Mutating a nanobody against VacJ

The target is VacJ, with this sequence: MYFVDRSVAVIKPKEPFLNWLNNVPGNDTDLTLDSLRADCTVILLPEFTDPEEGVSRIDDMADQLFKIELASWYEDEALWPTDRSLKAFWEWFDVEIHSTVLDSVDEDIHNYPAAEL

The starting nanobody, numbered straight along its chain rather than by an antibody scheme, is: EVQLVESGGGVVQPGGSLRLSCAASGFPIRFVYNYWYRQAAGIERELIASISPRGLTKYVDSVKGRFTISRDNSENTMYLQMNSLRAEDTGLYYCATDSPSPSSREKVWGQGTLVTVSS

Co-folded model of the target and the binder:
């Protein structure tokens, strides 16, 4: 086991995200909040000693995180919510922040660039 | 370098089934949208199925209920299960992904596998 010099945030969709997703054209899946939250996006953050630093970093990335979550489910940006303000982000997501991360793999993490949104 | 190699095409009777595979290398395809297209003779390529990074599937009406796109992340492979095949399903089938490069909007394409549905 290896300690890493990162903290994490878990991006957990809430009811507004579920309602949007269940109403996009072509979605025949009967999604529930439990199923949506069963496999959430986890982001690596620079390690922190103060939880408020973690929240501040999320605030700075909120628009980008919102877009990443939308793009991972539905490609057509014309149908994304237009209000992606900081207030909307916190209404649409819970964020669970954790300071301790263990890596079970004795190899470097490979980074692949995310699509630009 | 990302490469996609299709397999599983062949000749089948109407009402039959085929499973197409698309083995990917060079990039984990679970991070991008994956697609199946088909091209009948003299027609432009038609998108028929897609799967999002989170697993949301979409189909054109002509294949809905008969075709199923899926992805095996451990094998870095996507599939198209084709059931209840019809003569109009005959064509060259391509898998595709969005580019892993953040600066590219071009898709990555396989070379195609031929499906012939004939009595």
């Amino acid at each position: 086991m290896y300690f890493v010099d990162r903290s994490v945030a878990v991006i957990k969709p809430k009811e507004p995200f579920l309602n949007w997703l269940n109403n996009v054209p072509g979605n025949d899946t009967d999604l529930t909040l439990d199923s949506l939250r069963a496999d959430c996006t986890v982001i690596l953050l620079p390690e922190f000693t103060d939880p408020e630093e973690g929240v501040s970093r999320i605030d700075d990335m909120a628009d980008q995180l919102f877009k990443i979550e939308l793009a991972s489910w539905y490609e057509d940006e014309a149908l994304w919510p237009t209000d992606r303000s900081l207030k909307a982000f916190w209404e649409w997501f819970d964020v669970e922040i954790h300071s301790t991360v263990l890596d079970s793999v004795d190899e470097d993490i490979h980074n692949y660039p995310a699509a630009e949104l | 370098e990302v490469q996609l190699v299709e397999s599983g095409g062949g000749v089948v009777q109407p009402g039959g089934s085929l499973r197409l595979s698309c083995a990917a290398s060079g990039f984990p395809i679970r991070f991008v949208y994956n697609y199946w297209y088909r091209q009948a003779a003299g027609i432009e390529r038609e998108l028929i199925a897609s799967i999002s990074p989170r697993g949301l599937t979409k189909y054109v009406d002509s294949v809905k209920g008969r075709f199923t796109i899926s992805r095996d992340n451990s094998e870095n492979t996507m599939y198209l299960q084709m059931n209840s095949l019809r003569a109009e399903d005959t064509g060259l089938y391509y898998c595709a992904t969005d580019s892993p490069s953040p600066s590219s909007r071009e898709k990555v394409w396989g070379q195609g596998t031929l499906v012939t549905v004939s009595s």

Every structure and every effect on binding described here comes from computation, not from an experiment.

We begin in the binder's CDR1 with Val32→Tyr, and predicted binding is much stronger. The valine has no stable contact with VacJ, whereas the tyrosine forms a hydrogen bond to the backbone of target Pro113. A longer side chain with a hydroxyl at its tip probably bridges a gap that valine cannot. This design becomes the parent, the one on which further mutations are made.

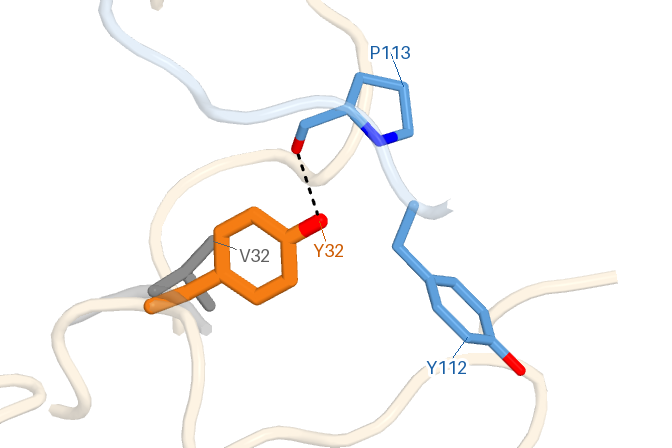
Val32→Tyr beside target Tyr112 and Pro113, with the old side chain in gray, the new one in orange and target residues in blue. Here and below, any dashes link polar atoms that lie close in one sampled model; the discussion ignores those that don't recur across predictions.

Next we move to CDR2 for Arg54→His, which gives a far poorer predicted binder. The arginine hydrogen-bonds to target Thr41 and the backbone of Asp39, lies against Ser72 and Trp73, and pairs its own backbone with that of Ser72. Histidine still touches target Ser72 and Trp73 and hydrogen-bonds to both, but it loses the backbone pairing and the links to Asp39 and Thr41. Binder Phe31 also comes away from target Tyr112. The compact ring seems unable to span both stretches of VacJ, and we keep the arginine.

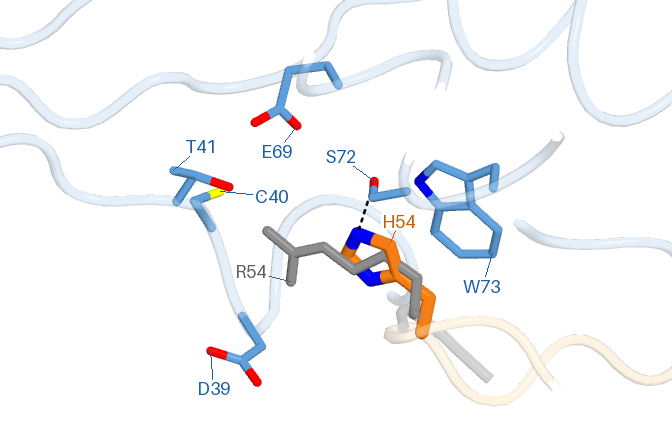
Arg54→His among target Asp39, Thr41, Ser72 and Trp73.

The following step combines Phe27→Ile in CDR1 with Arg54→Gln. It ranks much worse than the parent. Binder Phe27 only grazes target Tyr112, so losing the arginine's network is the likelier cause. But the variant cannot be placed reliably on VacJ, and we cannot separate the two mutations.

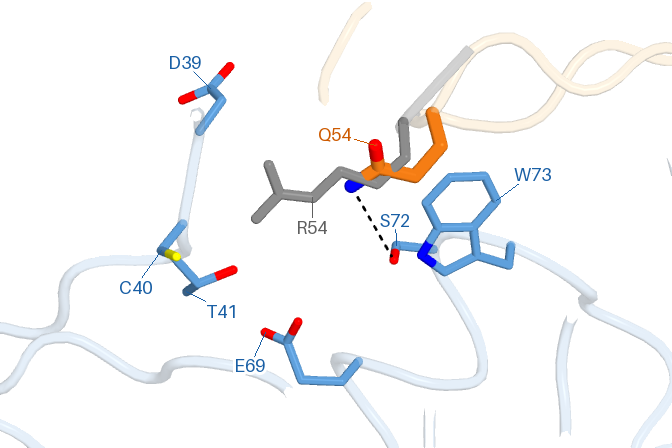
Arg54→Gln with target Asp39, Thr41, Ser72 and Trp73.

In CDR3, Ser99→Pro and Pro102→Leu together leave predicted binding about the same. Position 99 has no lasting target contact with either residue, and Leu102 rests against target Pro113 just as the proline does. One nonpolar contact apparently stands in for another, and the parent is retained.

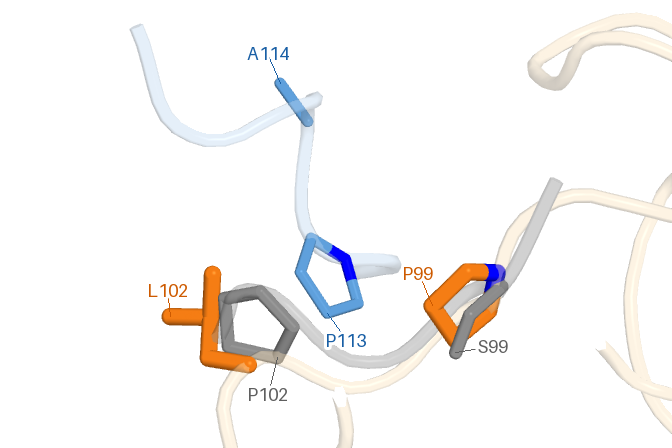
Ser99→Pro and Pro102→Leu, shown with target Pro113 and Ala114.

Back in CDR1, Pro28→Gly is expected to reduce affinity sharply. The proline ring sits against target Tyr112, and glycine, with no side chain, gives up that contact. Proline pairs well with aromatic rings and also restrains the backbone, so the cost may reflect both lost packing and a looser loop. Pro28 stays.

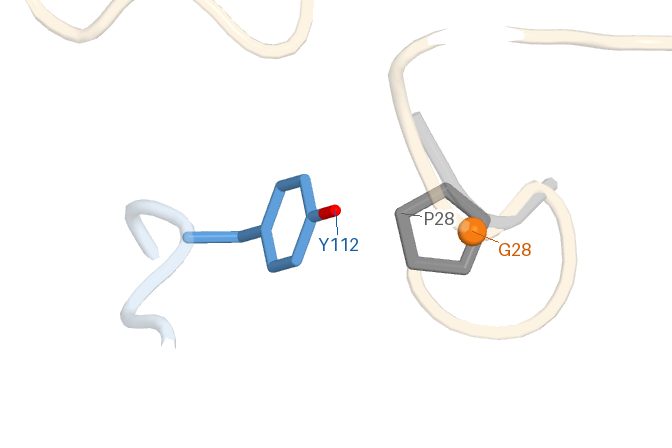
Pro28→Gly next to target Tyr112.

Now take Phe31→Asp together with Arg54→Lys. The modelled interaction gets far weaker, and no dependable binding arrangement emerges. In the parent, Phe31 leans on target Tyr112, a job for which a small charged aspartate is poorly suited. Lysine keeps arginine's charge but lacks its broad, hydrogen-bonding guanidinium group. Either mutation could be responsible, and neither is kept.

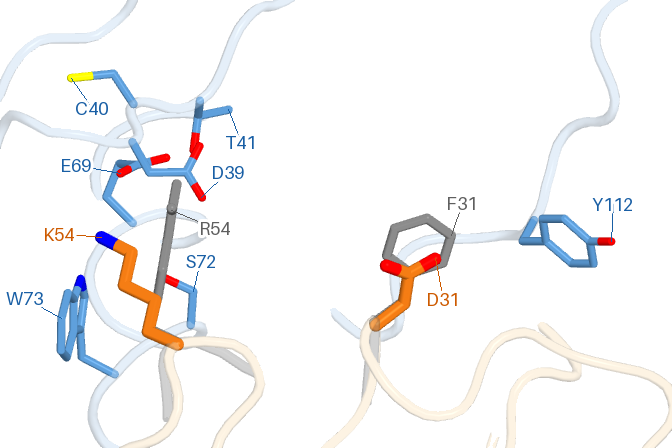
Phe31→Asp and Arg54→Lys laid onto the parent's pose, with target Asp39, Thr41, Trp73 and Tyr112.

With Tyr33→Lys, in CDR1, predicted binding is much weaker. The tyrosine hydrogen-bonds to the target backbone at Ala71, Trp73, Tyr74 and Glu75, where a helix runs out into a loop, and lies against Tyr74 and Glu75. Lysine keeps only the packing with Glu75, and CDR2 loses some of its contacts with target Ser72 and Trp73. Binder Arg54 does gain a different hydrogen bond to Ser72 and a salt bridge to target Glu69, while binder Arg105 pairs with target Glu116. These additions apparently cannot replace the tyrosine's hold on the backbone, so Tyr33 remains.

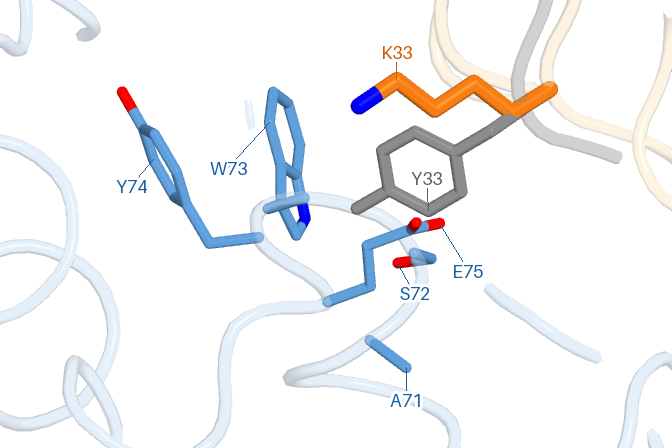
Tyr33→Lys against the target stretch from Ala71 to Glu75.

Arg54→Met, made on its own, ranks far worse. There is no trustworthy complex to inspect, so we reason from the parent, which we keep. Methionine is long and flexible and might mimic arginine's packing, but its side chain cannot donate hydrogen bonds to target Asp39 or Thr41. That suggests length alone is not enough.

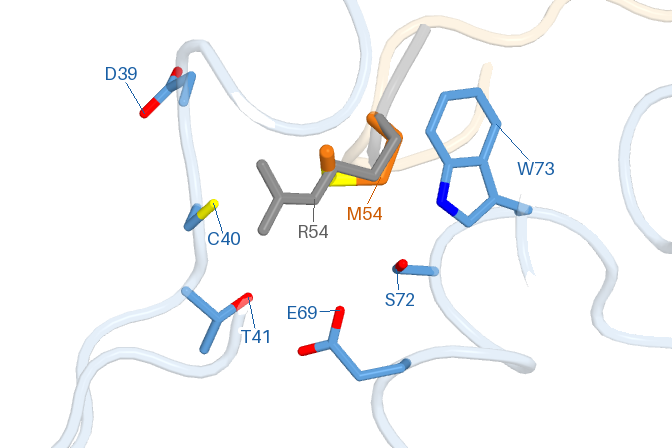
Arg54→Met near target Asp39, Thr41, Ser72 and Trp73.

The next step pairs Pro28→Asp in CDR1 with Leu56→Tyr in CDR2, and the result is a much poorer predicted binder. In the parent, the proline meets target Tyr112, and the leucine nestles among target Asn27, Trp73 and Tyr74. Added charge at one site or added bulk at the other could spoil that packing, but the variant's placement is too uncertain to tell. Both mutations are dropped.

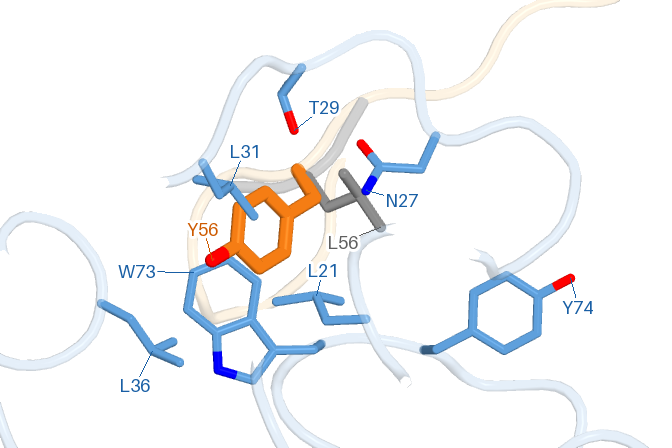
Leu56→Tyr laid onto the parent's pose, with target Asn27, Trp73 and Tyr74.

For Arg54→Ser, the modelled interaction gets much weaker, leaving no convincing complex. Serine can form hydrogen bonds, but it is presumably far too short to reach target Asp39 and Thr41 while its backbone stays beside Ser72. The parent is unchanged.

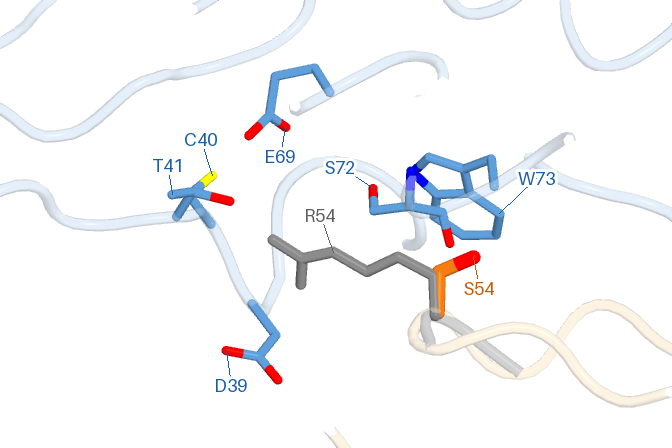
Arg54→Ser superimposed on the parent's pose, with target Asp39, Thr41 and Ser72.

Nearby in CDR2, Ser52→Phe is expected to reduce affinity greatly. The serine hydrogen-bonds to the backbone of target Ser72 and touches Trp73. Phenylalanine contacts both target Trp73 and Tyr74 but cannot make that bond, and binder Tyr33 loses its own bond to the Tyr74 backbone. The large ring probably crowds a site that suits a small polar residue, and we keep Ser52.

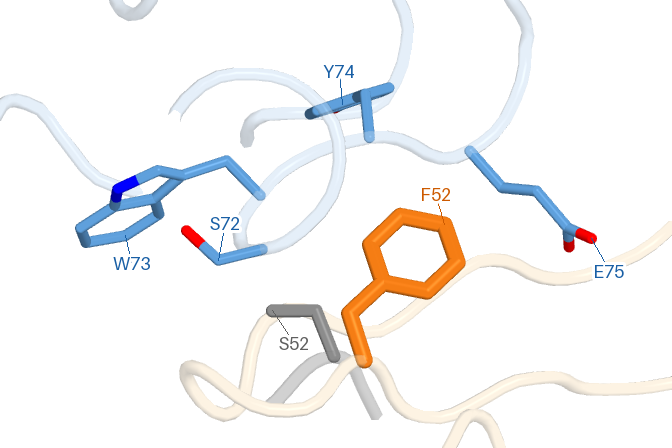
Ser52→Phe beside target Ser72, Trp73, Tyr74 and Glu75.

Then comes Arg54→Asn, with far weaker predicted binding. Its contacts cannot be assigned with confidence. The amide can donate hydrogen bonds, yet it has neither the reach nor the charge of arginine, which may be what the target's Asp39 loop calls for. Arg54 stays in place.

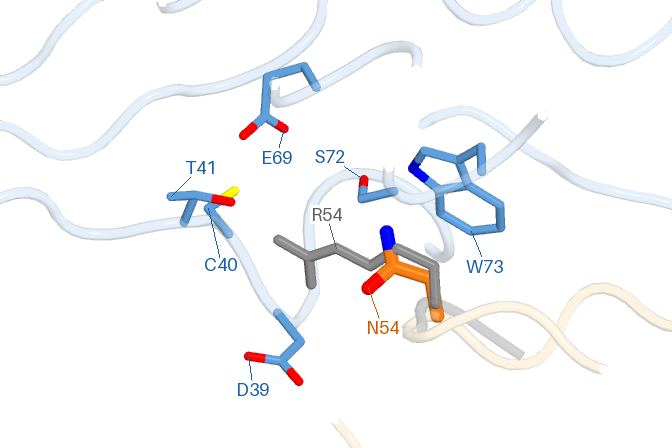
Arg54→Asn overlaid on the parent's pose, with target Asp39, Thr41, Ser72 and Trp73.

Leu56→Tyr now appears by itself, and it ranks much worse. The tyrosine keeps the leucine's packing partners, adds target Thr29 and hydrogen-bonds to target Asn27, while binder Arg54 gains a salt bridge to target Glu69. These contacts do not explain the loss, though the bulkier ring may fit with some strain. We discard it, noting that it could by itself account for the earlier result with Pro28→Asp.

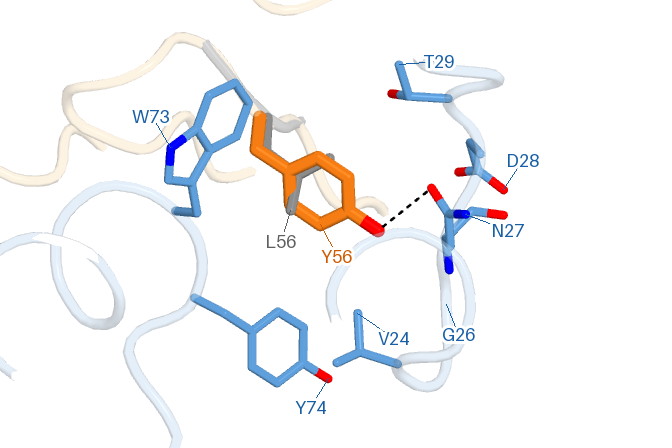
Leu56→Tyr among target Asn27, Thr29, Trp73 and Tyr74.

In CDR3, Pro100→Leu makes essentially no difference to the modelled interaction. Both residues merely brush target Pro113, so this position seems to lie at the fringe of the interface. We continue with the same parent.

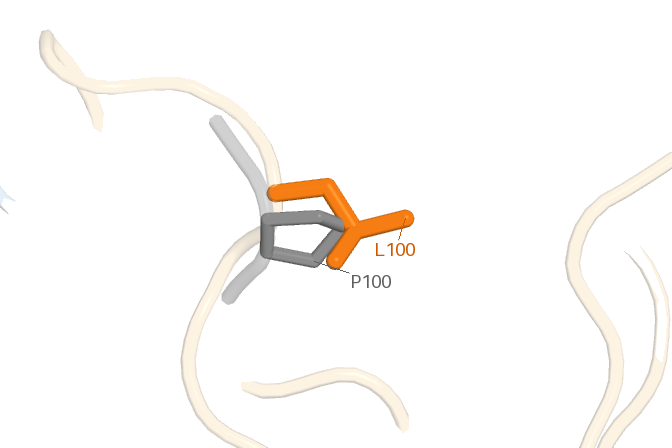
Pro100→Leu, with no target residue close enough to be drawn.

Phe27→Ser in CDR1 and Pro53→Lys in CDR2 together make a poorer predicted binder. The new serine touches target Tyr112, the lysine takes over the proline's contact with target Ser72, and binder Arg54 picks up a salt bridge to target Glu69. Nothing in those contacts accounts for the decline. The lost aromatic ring or the added charge might, but we cannot say which, and neither mutation goes forward.

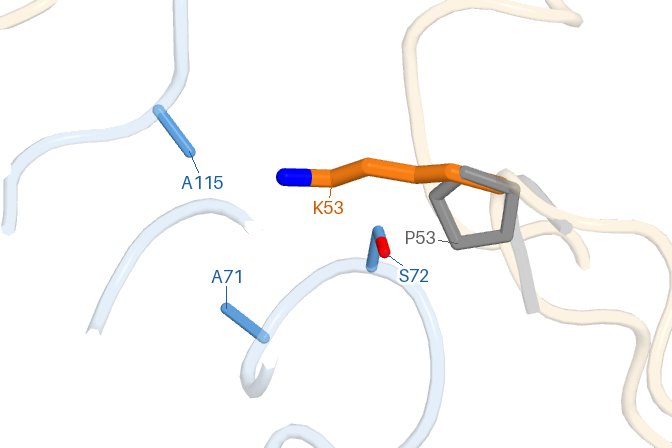
Pro53→Lys with target Ala71, Ser72 and Ala115.

Within CDR2, Pro53→Ile comes with Leu56→Ala, and the pair is expected to enhance affinity. Ile53 still rests against target Ser72 and now also makes a backbone-to-backbone hydrogen bond with it. Unlike proline, isoleucine has a backbone NH to donate, which may be the reason. Ala56 lets go of target Asn27 but stays against Trp73 and Tyr74. Neither mutation is tested alone, so the credit belongs to the pair, and both join Tyr32 in the new parent.

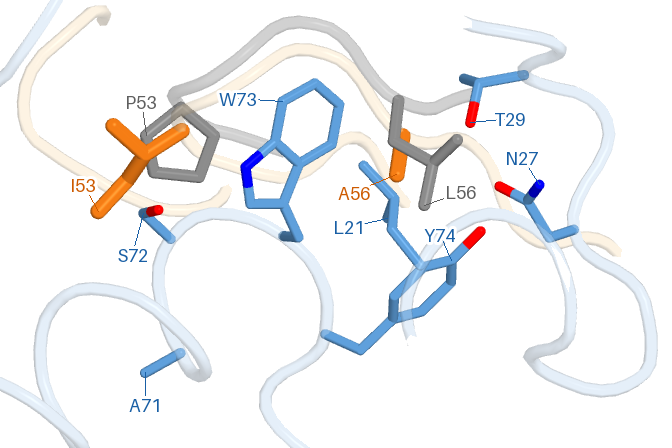
Pro53→Ile and Leu56→Ala with target Asn27, Ser72, Trp73 and Tyr74.

On that parent, Ser52→Gly with Arg54→Trp ranks far worse and is set aside. Before this step, Ser52 hydrogen-bonds to the backbone of target Ser72 and Trp73, and Arg54 has a salt bridge to target Asp39 on top of its earlier contacts. Glycine removes the hydroxyl, and tryptophan swaps a flexible cation for a rigid, neutral ring system. Both plausibly hurt, but no reliable structure shows how.

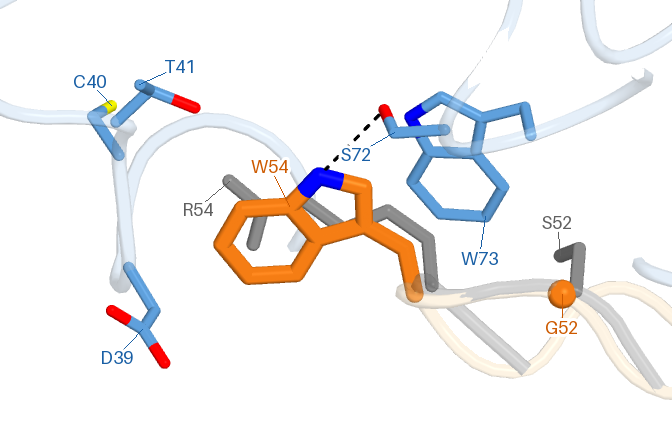
Ser52→Gly and Arg54→Trp with target Asp39, Thr41, Ser72 and Trp73.

The best design overall carries Val32→Tyr, Pro53→Ile and Leu56→Ala. It is a far better predicted binder than the starting nanobody, and its interface is modelled with confidence.

Its sequence is: EVQLVESGGGVVQPGGSLRLSCAASGFPIRFYYNYWYRQAAGIERELIASISIRGATKYVDSVKGRFTISRDNSENTMYLQMNSLRAEDTGLYYCATDSPSPSSREKVWGQGTLVTVSS

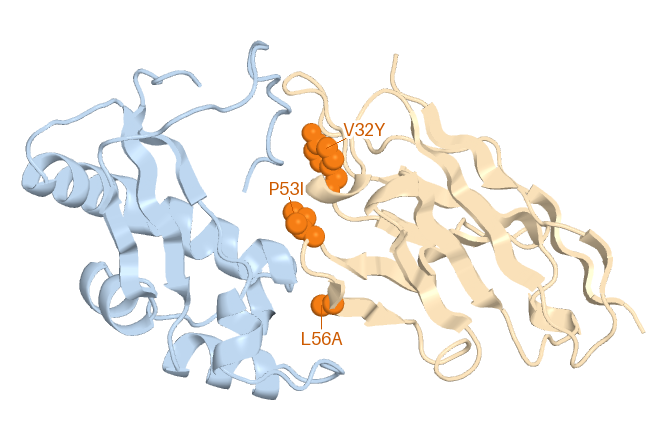
The whole final complex, with VacJ in pale blue, the nanobody in pale orange and the side chains that differ from the start as orange spheres.

So what does VacJ want from a binder? The predictions favor hydrogen bonds to its backbone, made mainly from CDR1 and CDR2. They favor tyrosine at binder position 32 to reach target Pro113, tyrosine at 33 to hold the helix end from Ala71 to Glu75, and a small polar serine at 52. At 54 they consistently favor arginine, which links target Asp39 and Thr41 with Ser72 and Trp73. Around these they favor nonpolar packing: binder Pro28, accompanied by Phe27 and Phe31, against target Tyr112, and isoleucine at 53 paired with alanine at 56. The CDR3 substitutions tried at 99, 100 and 102 matter little.

The same predictions argue against replacing Arg54, against glycine at 28 or lysine at 33, and against large aromatic rings at 52 or 56, even when the model shows them touching more of the target.